A nanobody against the oyster sulfhydryl light chain

The surface that this nanobody covered was largely helical, with methionines and other oily side chains lying beside more polar loops. It belonged to the sulfhydryl light chain of oysters (Ostreidae), or possibly one domain of that protein. Nothing here was measured: the structures were predicted, and every verdict on binding was inferred from them.

The target sequence: MSSSNTNPFGEQTYQLKDDMAADFSEAFEMYAKGRGFIHQDILKELLELVEQPMPEDEIKDIIETMCKGSSRLDLEAFLQIMTHKMRSTDPIEQLRDAFKEIDADGSGSIDRSELKEMMMSMMSNDYTEEEIDAMIDKADLDGDGEIDFEEFVAMMNDANP

The starting nanobody: QVQLQESGGGLVQPGGSLRLSCAASGSTISGADVGWYRQAPGKQREPVAISDSGGFTDYAEPVKGRFTISRDNAQNKVYLQMNSLKPEDTAVYYCWLLSLRRFLFSWGQGTQVTVSS

Co-folded model of the target and the binder:
């Protein structure tokens, strides 16, 4: 098996640093006041306190996803929200989010037709269908018709504008 | 091929400043997200800063208020102004370029920043 453009970032993922998590925990406790939770209506104000404001529709989506419609947020949920929010500065997490959108069931790979559909949707102004087919052919390193995350990143690194 | 070349690293005392530069070739940074990433020996790589194609900037929490990312689309360069440097900022700093629309993700070879008395 030929080794090619292995992702130099590996499986490294973003995590909150200890002092950042401590600062967010302290801010949470200012509003929780020993109860162990805050009401979801306070999340916007808490986000502003920690200088991480979010649009209202994004807040609503996060509450539905992270809190399952509950009116209360505990510290663990808040820290998970902040971990998600902070991923936006990490290019690998941005790429994982893009990959995950195609691979909705989390299998760890996407098939050729799913990838092509996504690329045609994103890139049709910049690349022809034939160019996209060639890019996918090159990236399927083991020829199994499936593209994993490392192959996905390698495709992006090898693209010539 | 897209290529990114960082410069401006070095040895600096705590509290000091450095300005990193990243020169891109082979593709324009206009319309792309650009940013900085760092890795200290024996530690996981961590994000530092992003300047997205629409002008939005954001920073990892440990560097907020101390670091400023900027870009010059006309000269195809990205900068990271690092103020109030601390020993924990010691790392190799990499610039990167990401454009999902162009199906491009590239990074440089890195420049060493060492903060030590």
């Amino acid at each position: 098996m030929s080794s090619s453009n292995t992702n130099p970032f590996g499986e490294q993922t973003y995590q909150l640093k200890d002092d950042m998590a401590a600062d967010f925990s302290e801010a949470f406790e200012m509003y929780a006041k020993g109860r162990g939770f805050i009401h979801q209506d306070i999340l916007k104000e808490l986000l502003e306190l920690v200088e991480q404001p979010m649009p209202e529709d994004e807040i609503k989506d996060i509450i539905e996803t992270m809190c399952k419609g509950s009116s209360r947020l505990d510290l663990e949920a808040f820290l998970q929200i902040m971990t998600h929010k902070m991923r936006s500065t990490d290019p690998i997490e941005q790429l994982r989010d893009a990959f995950k959108e195609i691979d909705a069931d989390g299998s760890g790979s996407i098939d050729r037709s799913e990838l092509k559909e996504m690329m045609m949707s994103m890139m049709s102004n910049d690349y022809t269908e034939e160019e996209i087919d060639a890019m996918i052919d090159k990236a399927d390193l083991d020829g199994d018709g499936e593209i994993d995350f490392e192959e996905f990143v390698a495709m992006m690194n090898d693209a010539n504008p | 091929q897209v290529q990114l070349q960082e410069s401006g690293g070095g040895l600096v005392q705590p509290g000091g400043s450095l300005r990193l530069s990243c020169a891109a070739s082979g593709s324009t940074i206009s319309g792309a997200d650009v940013g900085w990433y760092r890795q200290a020996p024996g530690k996981q790589r961590e994000p530092v800063a992003i300047s997205d194609s629409g002008g939005f900037t954001d920073y990892a929490e440990p560097v907020k208020g101390r670091f400023t990312i900027s870009r010059d689309n006309a000269q195809n360069k990205v900068y990271l102004q690092m103020n109030s440097l601390k020993p924990e900022d010691t790392a190799v700093y990499y610039c990167w370029l990401l454009s999902l629309r162009r199906f491009l993700f590239s990074w440089g070879q890195g420049t060493q920043v060492t903060v030590s008395s």

Residues are numbered sequentially along each chain, without an antibody numbering scheme. At the outset, the binder's CDR3 loop laid Leu98, Leu100, Phe103 and Phe105 against the target's helices, while its framework and CDR2 covered target residues Thr89 to Pro91. Each step mutated the baseline, meaning the best design up to then. Throughout, the mutated residues are the binder's, and the partners they touch are the target's.

1. We began with tyrosine in place of Arg101, which was predicted to be tolerated, with no real change in rank. The arginine had only grazed the target's Met122 and Met123, and the tyrosine grazed Met122. Such a marginal position apparently had little need of its charge. The baseline stayed as it was.

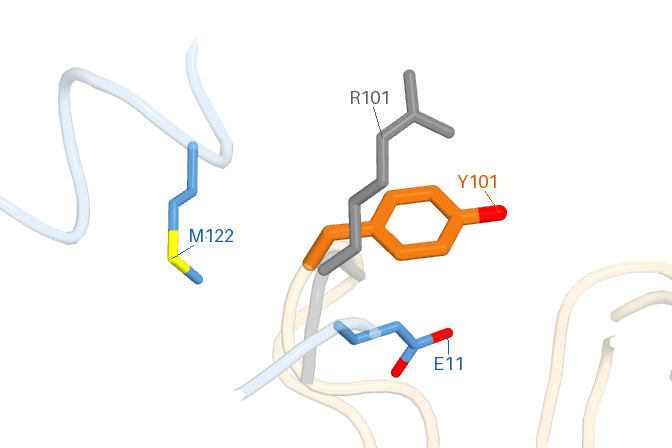
Tyrosine in place of Arg101 near target Glu11 and Met122, with the old binder laid onto the new pose; in the close-ups, old side chains are gray, new ones orange and target residues blue. These views use one predicted model apiece and draw its polar contacts as dashes; only those that persist from model to model count as bonds in the text.

2. Next came tyrosine in place of Phe103, isoleucine in place of Leu104 and valine in place of Phe105. Predicted affinity fell sharply, and the complex could not be modelled reliably. Phe103 had nestled among the target's Met119, Met123, Met135, Phe152, Met155 and Met156, and Phe105 had covered Pro91, Ile92, Leu95, Val153 and Met156. Leu104 had been peripheral. Disturbing both aromatic contacts was a plausible cause, though no single mutation could be blamed.

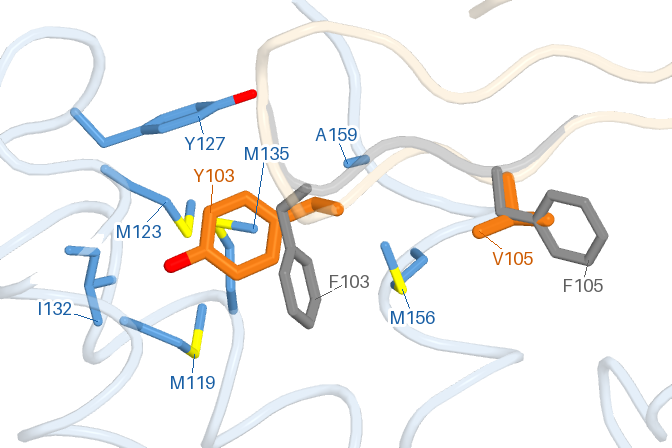
Tyrosine at 103 and valine at 105, laid onto the earlier pose, with target Met119, Met123, Met135 and Met156.

3. Alanine in place of Leu98, arginine in place of Leu104 and tyrosine in place of Ser106 were together predicted to be very damaging. No dependable binding pose emerged. Of the old residues, only Leu98 had made substantial contact, with the target's Gln94 and Leu95. Alanine may have left a gap there, but the bulky newcomers at the edge could also have interfered.

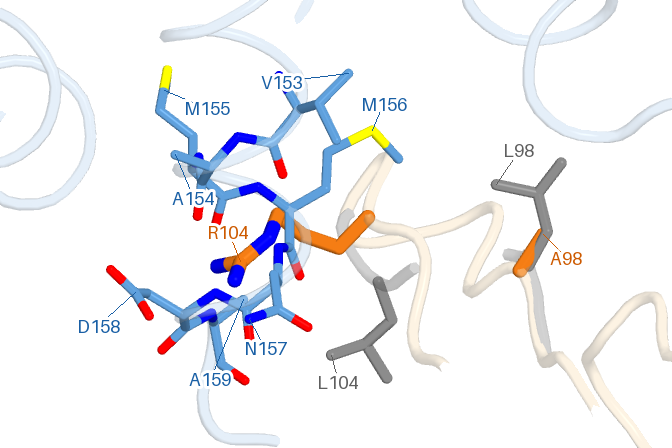
Alanine at 98 and arginine at 104, laid onto the earlier pose, with target Val153 through Ala159.

4. With serine in place of Leu98, leucine in place of Ser99 and valine in place of Leu100, the design ranked far lower. Its position on the target was uncertain. The old leucines had rested against Gln94, Leu95, Ala98 and Met156, and shortening both probably removed useful hydrophobic cover. The added bulk at 99, where serine had only brushed Met156, was another possible cause.

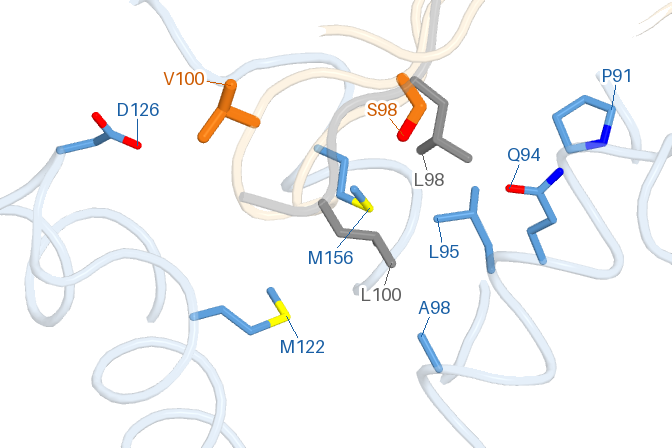
Serine at 98 and valine at 100, laid onto the earlier pose, with target Gln94, Leu95, Ala98 and Met156.

5. Threonine in place of Ile50, in CDR2, left predicted affinity about level. Isoleucine had leaned on the target's Thr89, whereas threonine made a hydrogen bond to that residue's backbone. Elsewhere, the binder's Leu100 lost touch with Ala98. It looked like an even trade, and the mutation was not kept.

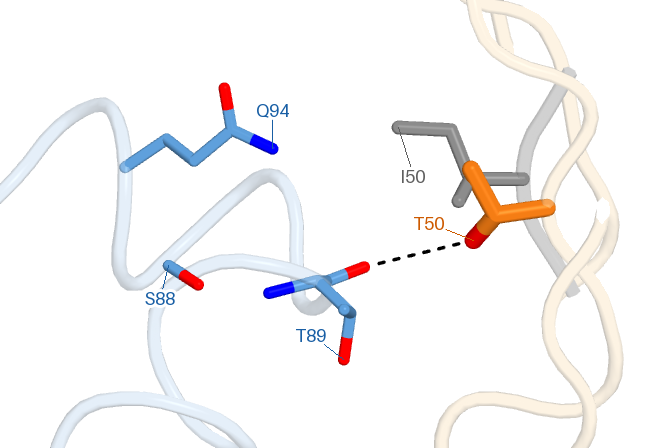
Threonine in place of Ile50, with target Ser88, Thr89 and Gln94.

6. Tyrosine in place of Phe103, now on its own, was predicted to impair binding, though less severely than the combination in step 2. The model offered no trustworthy pose. Tyrosine differs from phenylalanine only by a hydroxyl, and the target's methionine-lined pocket presumably had little room or hydrogen bonding to offer it.

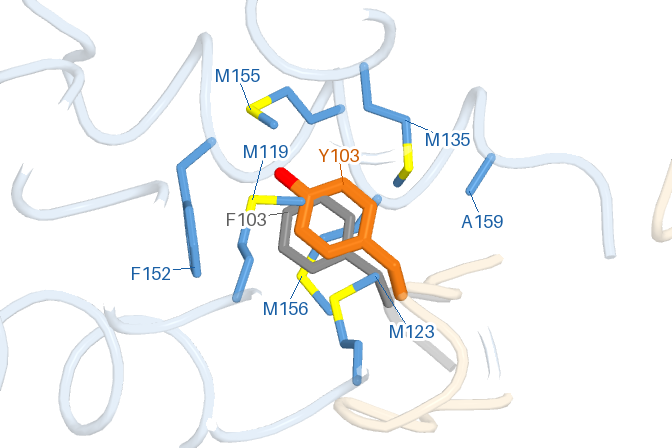
Tyrosine at 103, laid onto the earlier pose, with target Met119, Met123, Met135 and Phe152.

7. Phenylalanine in place of Leu100, with leucine in place of Phe105, ranked about the same as the baseline. The new ring at 100 reached the target's Gln94, Leu95, Ala98 and Met122. Leu105 retained packing only against Met156 and lost the backbone hydrogen bond to it. The pose shifted, and the binder's Arg45 formed a salt bridge with Asp90. Gains and losses seemed to cancel, and the starting design remained the baseline.

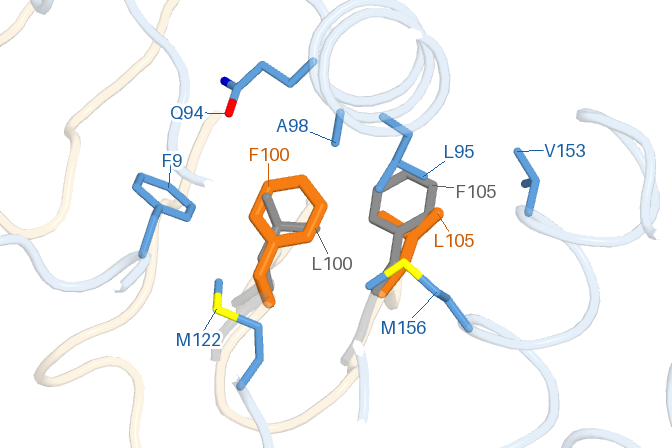
Phenylalanine at 100 and leucine at 105, with the old binder laid onto the new pose, near target Leu95, Ala98, Met122 and Met156.

8. Asparagine in place of Asp33 and isoleucine in place of Leu98 gave a better predicted binder. In CDR1, the aspartate had scarcely reached the target's Gln94, but the neutral amide made a hydrogen bond to it. Ile98 kept Gln94 and Leu95 and added Pro91. As the pose moved, the binder's Phe56 also settled against Lys85. Either mutation could have been responsible, and both went into the new baseline.

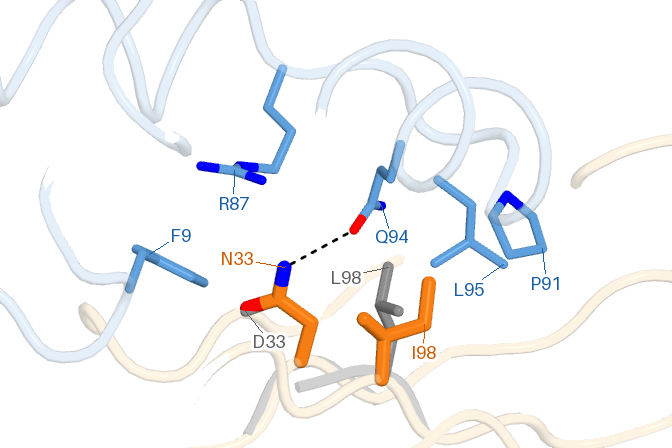
Asparagine at 33 and isoleucine at 98, with the old binder laid onto the new pose, near target Pro91, Gln94 and Leu95.

9. We then had serine in place of Asp58 and leucine in place of Phe105, a pair predicted to be neutral. Where the aspartate had made only glancing contact, serine formed hydrogen bonds with the target's Lys85 backbone and with Thr89. The smaller Leu105 held just Leu95 and Met156, without its backbone bond. The shifted pose also brought the binder's Asp52 near the target's Glu58, a like charge. These costs may have offset the new bonds, and neither mutation was retained.

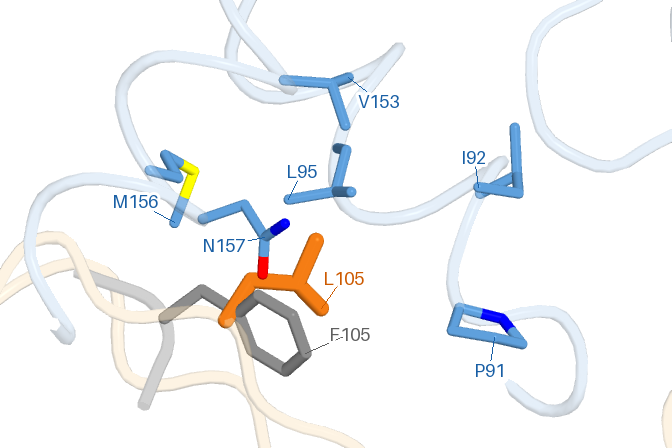
Leucine in place of Phe105, with target Pro91, Leu95, Val153 and Met156.

10. Leucine in place of Phe56, threonine in place of Arg102 and tyrosine in place of Phe103 were predicted to impair binding severely. No convincing complex was found. Phe56 had lain against the target's Met54, Ile62, His84 and Lys85, and Arg102 had made a backbone hydrogen bond with Tyr127. Tyrosine at 103 was already suspect from step 6, though the other mutations may have deepened the loss.

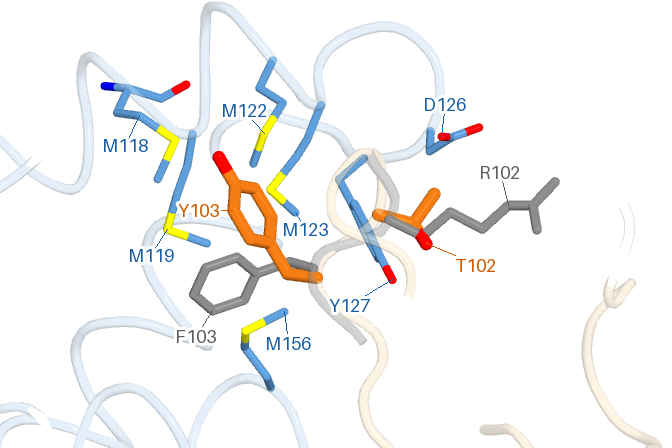
Threonine at 102 and tyrosine at 103, laid onto the earlier pose, with target Met119, Met123, Asp126 and Tyr127.

11. With arginine in place of Ser99, predicted affinity fell. Serine had brushed the target's Met156, and arginine found no consistent partner. Elsewhere, the binder's Phe56 lost Lys85 and its Phe103 lost Met135, although Arg102 gained Asp126. The harm was perhaps indirect, through the way CDR3 sat.

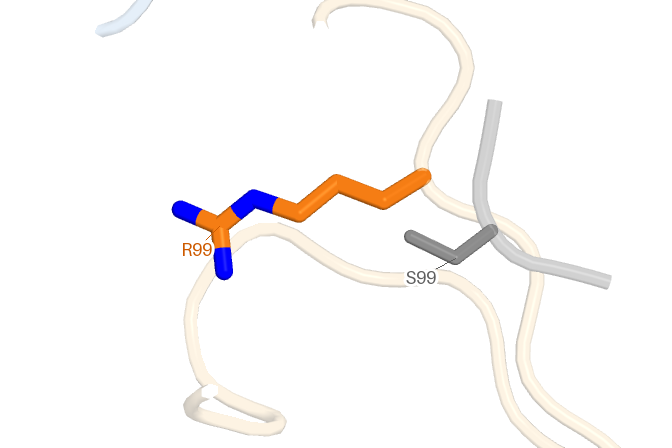
Arginine in place of Ser99, with no target residue close enough to be drawn.

12. Serine in place of Asp58, phenylalanine in place of Leu100 and methionine in place of Phe103 were predicted to be advantageous. Phe100 added the target's Gln94 and Leu95 to Ala98 and Met156. Met103 gave up Met135 and Met155 but stayed against Met118, Met119, Met123, Phe152 and Met156; a flexible, nonpolar chain plausibly suited that pocket. Ser58 made only light contacts. The pose shifted, bringing the binder's Ile50 onto Ser88, its Glu61 onto Met20 and its Asp52 near Glu58. The credit could not be divided, and all three mutations were carried forward.

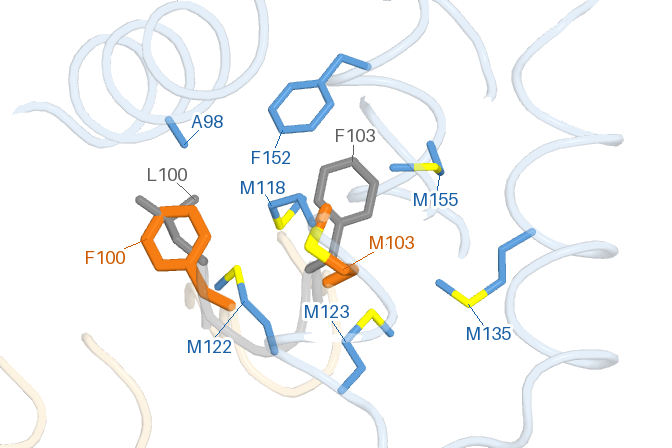
Phenylalanine at 100 and methionine at 103, with target Ala98, Met118, Met123 and Phe152.

13. Aspartate in place of Phe56, tyrosine in place of Phe100 and alanine in place of Ser106 made a much poorer predicted binder. Its placement could not be trusted. Phe56 had covered the target's Met54 and Lys85, Phe100 had occupied the mostly oily patch around Leu95 and Ala98, and Ser106 had hardly touched Asn157. A charge at the first site or a hydroxyl at the second might have been costly to bury.

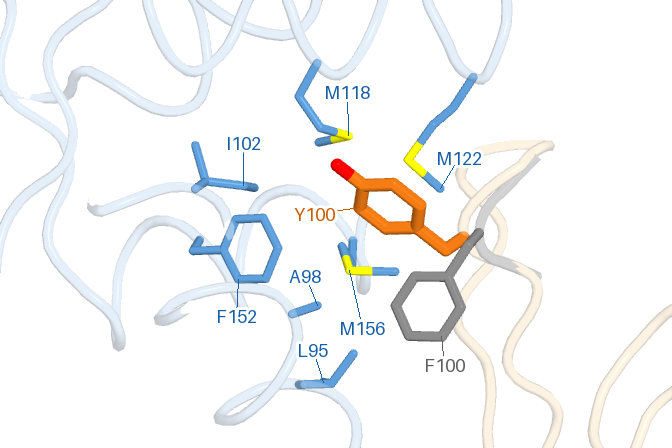
Tyrosine at 100, laid onto the earlier pose, with target Leu95, Ala98, Met122 and Met156.

14. Arginine in place of Asp52, with leucine in place of Thr57, ranked far lower. Reversing the charge beside the target's Glu58 might have been expected to help, but arginine formed no salt bridge and merely skimmed Ser88. Leu57 brushed Lys85, much as threonine had, and lost a faint contact with Pro53. These contacts did not explain so large a fall.

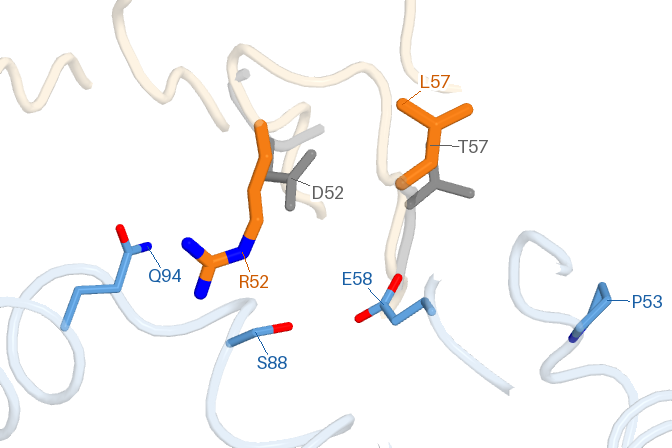
Arginine at 52 and leucine at 57, with target Pro53, Glu58 and Ser88.

15. Lysine in place of Gly54, serine in place of Phe56 and leucine in place of Phe105 were predicted to improve binding. Lys54, like the glycine, had no lasting contact. Ser56 left the target's Met54 and Lys85 for Pro55, and the binder's Ser58 gained a hydrogen bond to Lys85. Leu105 packed less widely than phenylalanine, against Met156 and Asn157, but this time preserved the backbone bond with Met156. Since leucine there had featured in two neutral steps, the CDR2 changes may have mattered, though none was tested alone. All three joined the baseline.

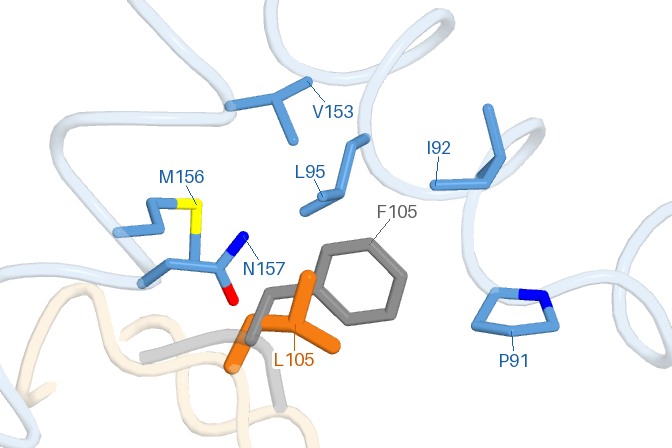
Leucine in place of Phe105, with target Leu95, Val153, Met156 and Asn157.

16. For leucine in place of Ser58, isoleucine in place of Met103 and leucine in place of Ser106, predicted affinity dropped steeply. The binding arrangement was left unresolved. Leucine could not reproduce the side-chain hydrogen bonding of the serines, which had engaged the target's Lys85 and Asn160 respectively. Branched isoleucine may also have fitted the pocket less readily than methionine. Any of these could have contributed.

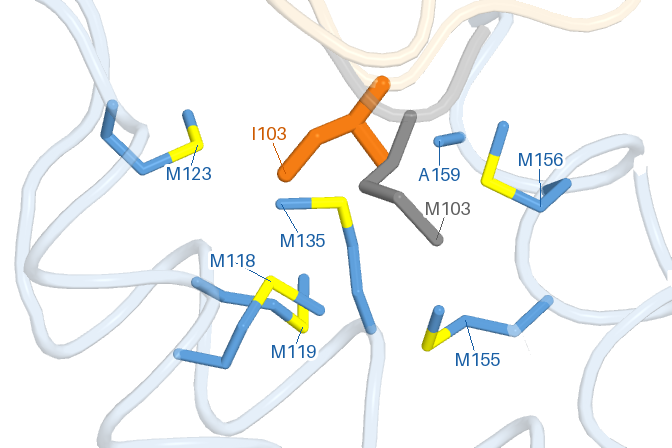
Isoleucine in place of Met103, with target Met119, Met123, Met135 and Met156.

17. Isoleucine in place of Thr57 ranked higher. It kept threonine's backbone hydrogen bond with the target's Lys85, packed against Pro53 and added a bond between its own backbone and that of Pro53. Isoleucine shares threonine's branching close to the main chain, so it may have preserved the local shape while offering proline a more hydrophobic surface. The mutation was kept.

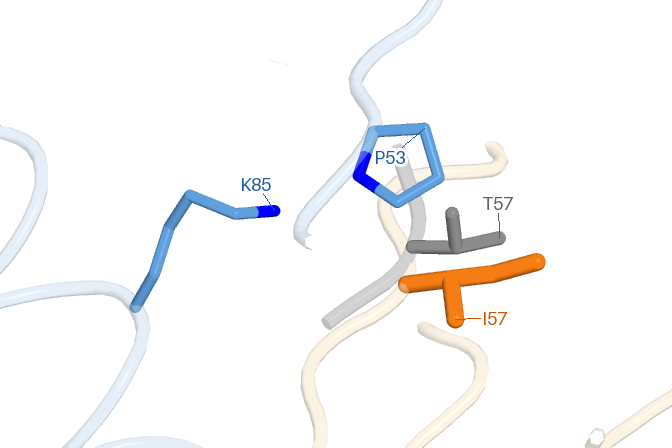
Isoleucine in place of Thr57, with target Pro53 and Lys85.

The design from step 17 was the best overall, a far better predicted binder than the start, with a confidently modelled interface. It carried Asn33, Lys54, Ser56, Ile57, Ser58, Ile98, Phe100, Met103 and Leu105.

Its sequence: QVQLQESGGGLVQPGGSLRLSCAASGSTISGANVGWYRQAPGKQREPVAISDSKGSISYAEPVKGRFTISRDNAQNKVYLQMNSLKPEDTAVYYCWLISFRRMLLSWGQGTQVTVSS

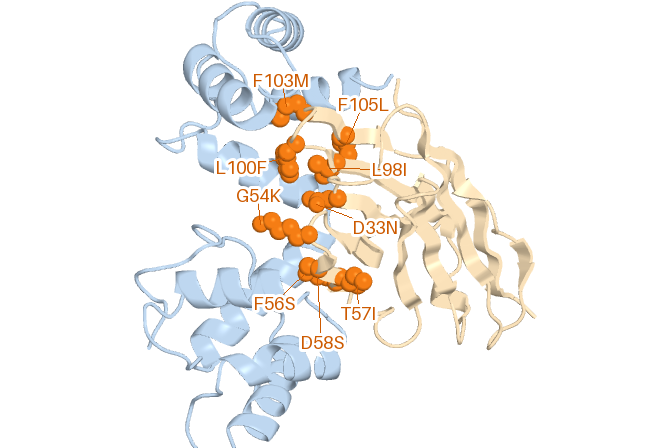
The whole final complex, with the target pale blue, the binder pale orange and the side chains that differ from the start as orange spheres.

So what did this target want? The predictions favored a hydrophobic CDR3: methionine or phenylalanine at 103 in the pocket of target Met119, Met123, Phe152 and Met156, phenylalanine or leucine at 100 over Ala98, and isoleucine or leucine at 98 against Gln94 and Leu95. At 105, leucine or phenylalanine served, with a backbone bond to Met156 in each baseline.

Around that core, the predictions favored asparagine at 33 for the target's Gln94, serines at 56 and 58 for hydrogen bonds to Lys85, and isoleucine at 57 against Pro53. Of these, only the isoleucine was tested alone. The binder's framework residues Tyr37, Pro47 and Trp107 helped cover Thr89 to Pro91.

The clearest things to avoid were tyrosine at 103 and arginine at 99, each predicted to be damaging by itself. With less certainty, because the mutations came in groups, the predictions also disfavored small residues at 98, valine at 100 or 105, tyrosine at 100, isoleucine at 103, aspartate at 56, leucine in place of the hydrogen-bonding serines at 58 and 106, and arginine at 52 paired with leucine at 57.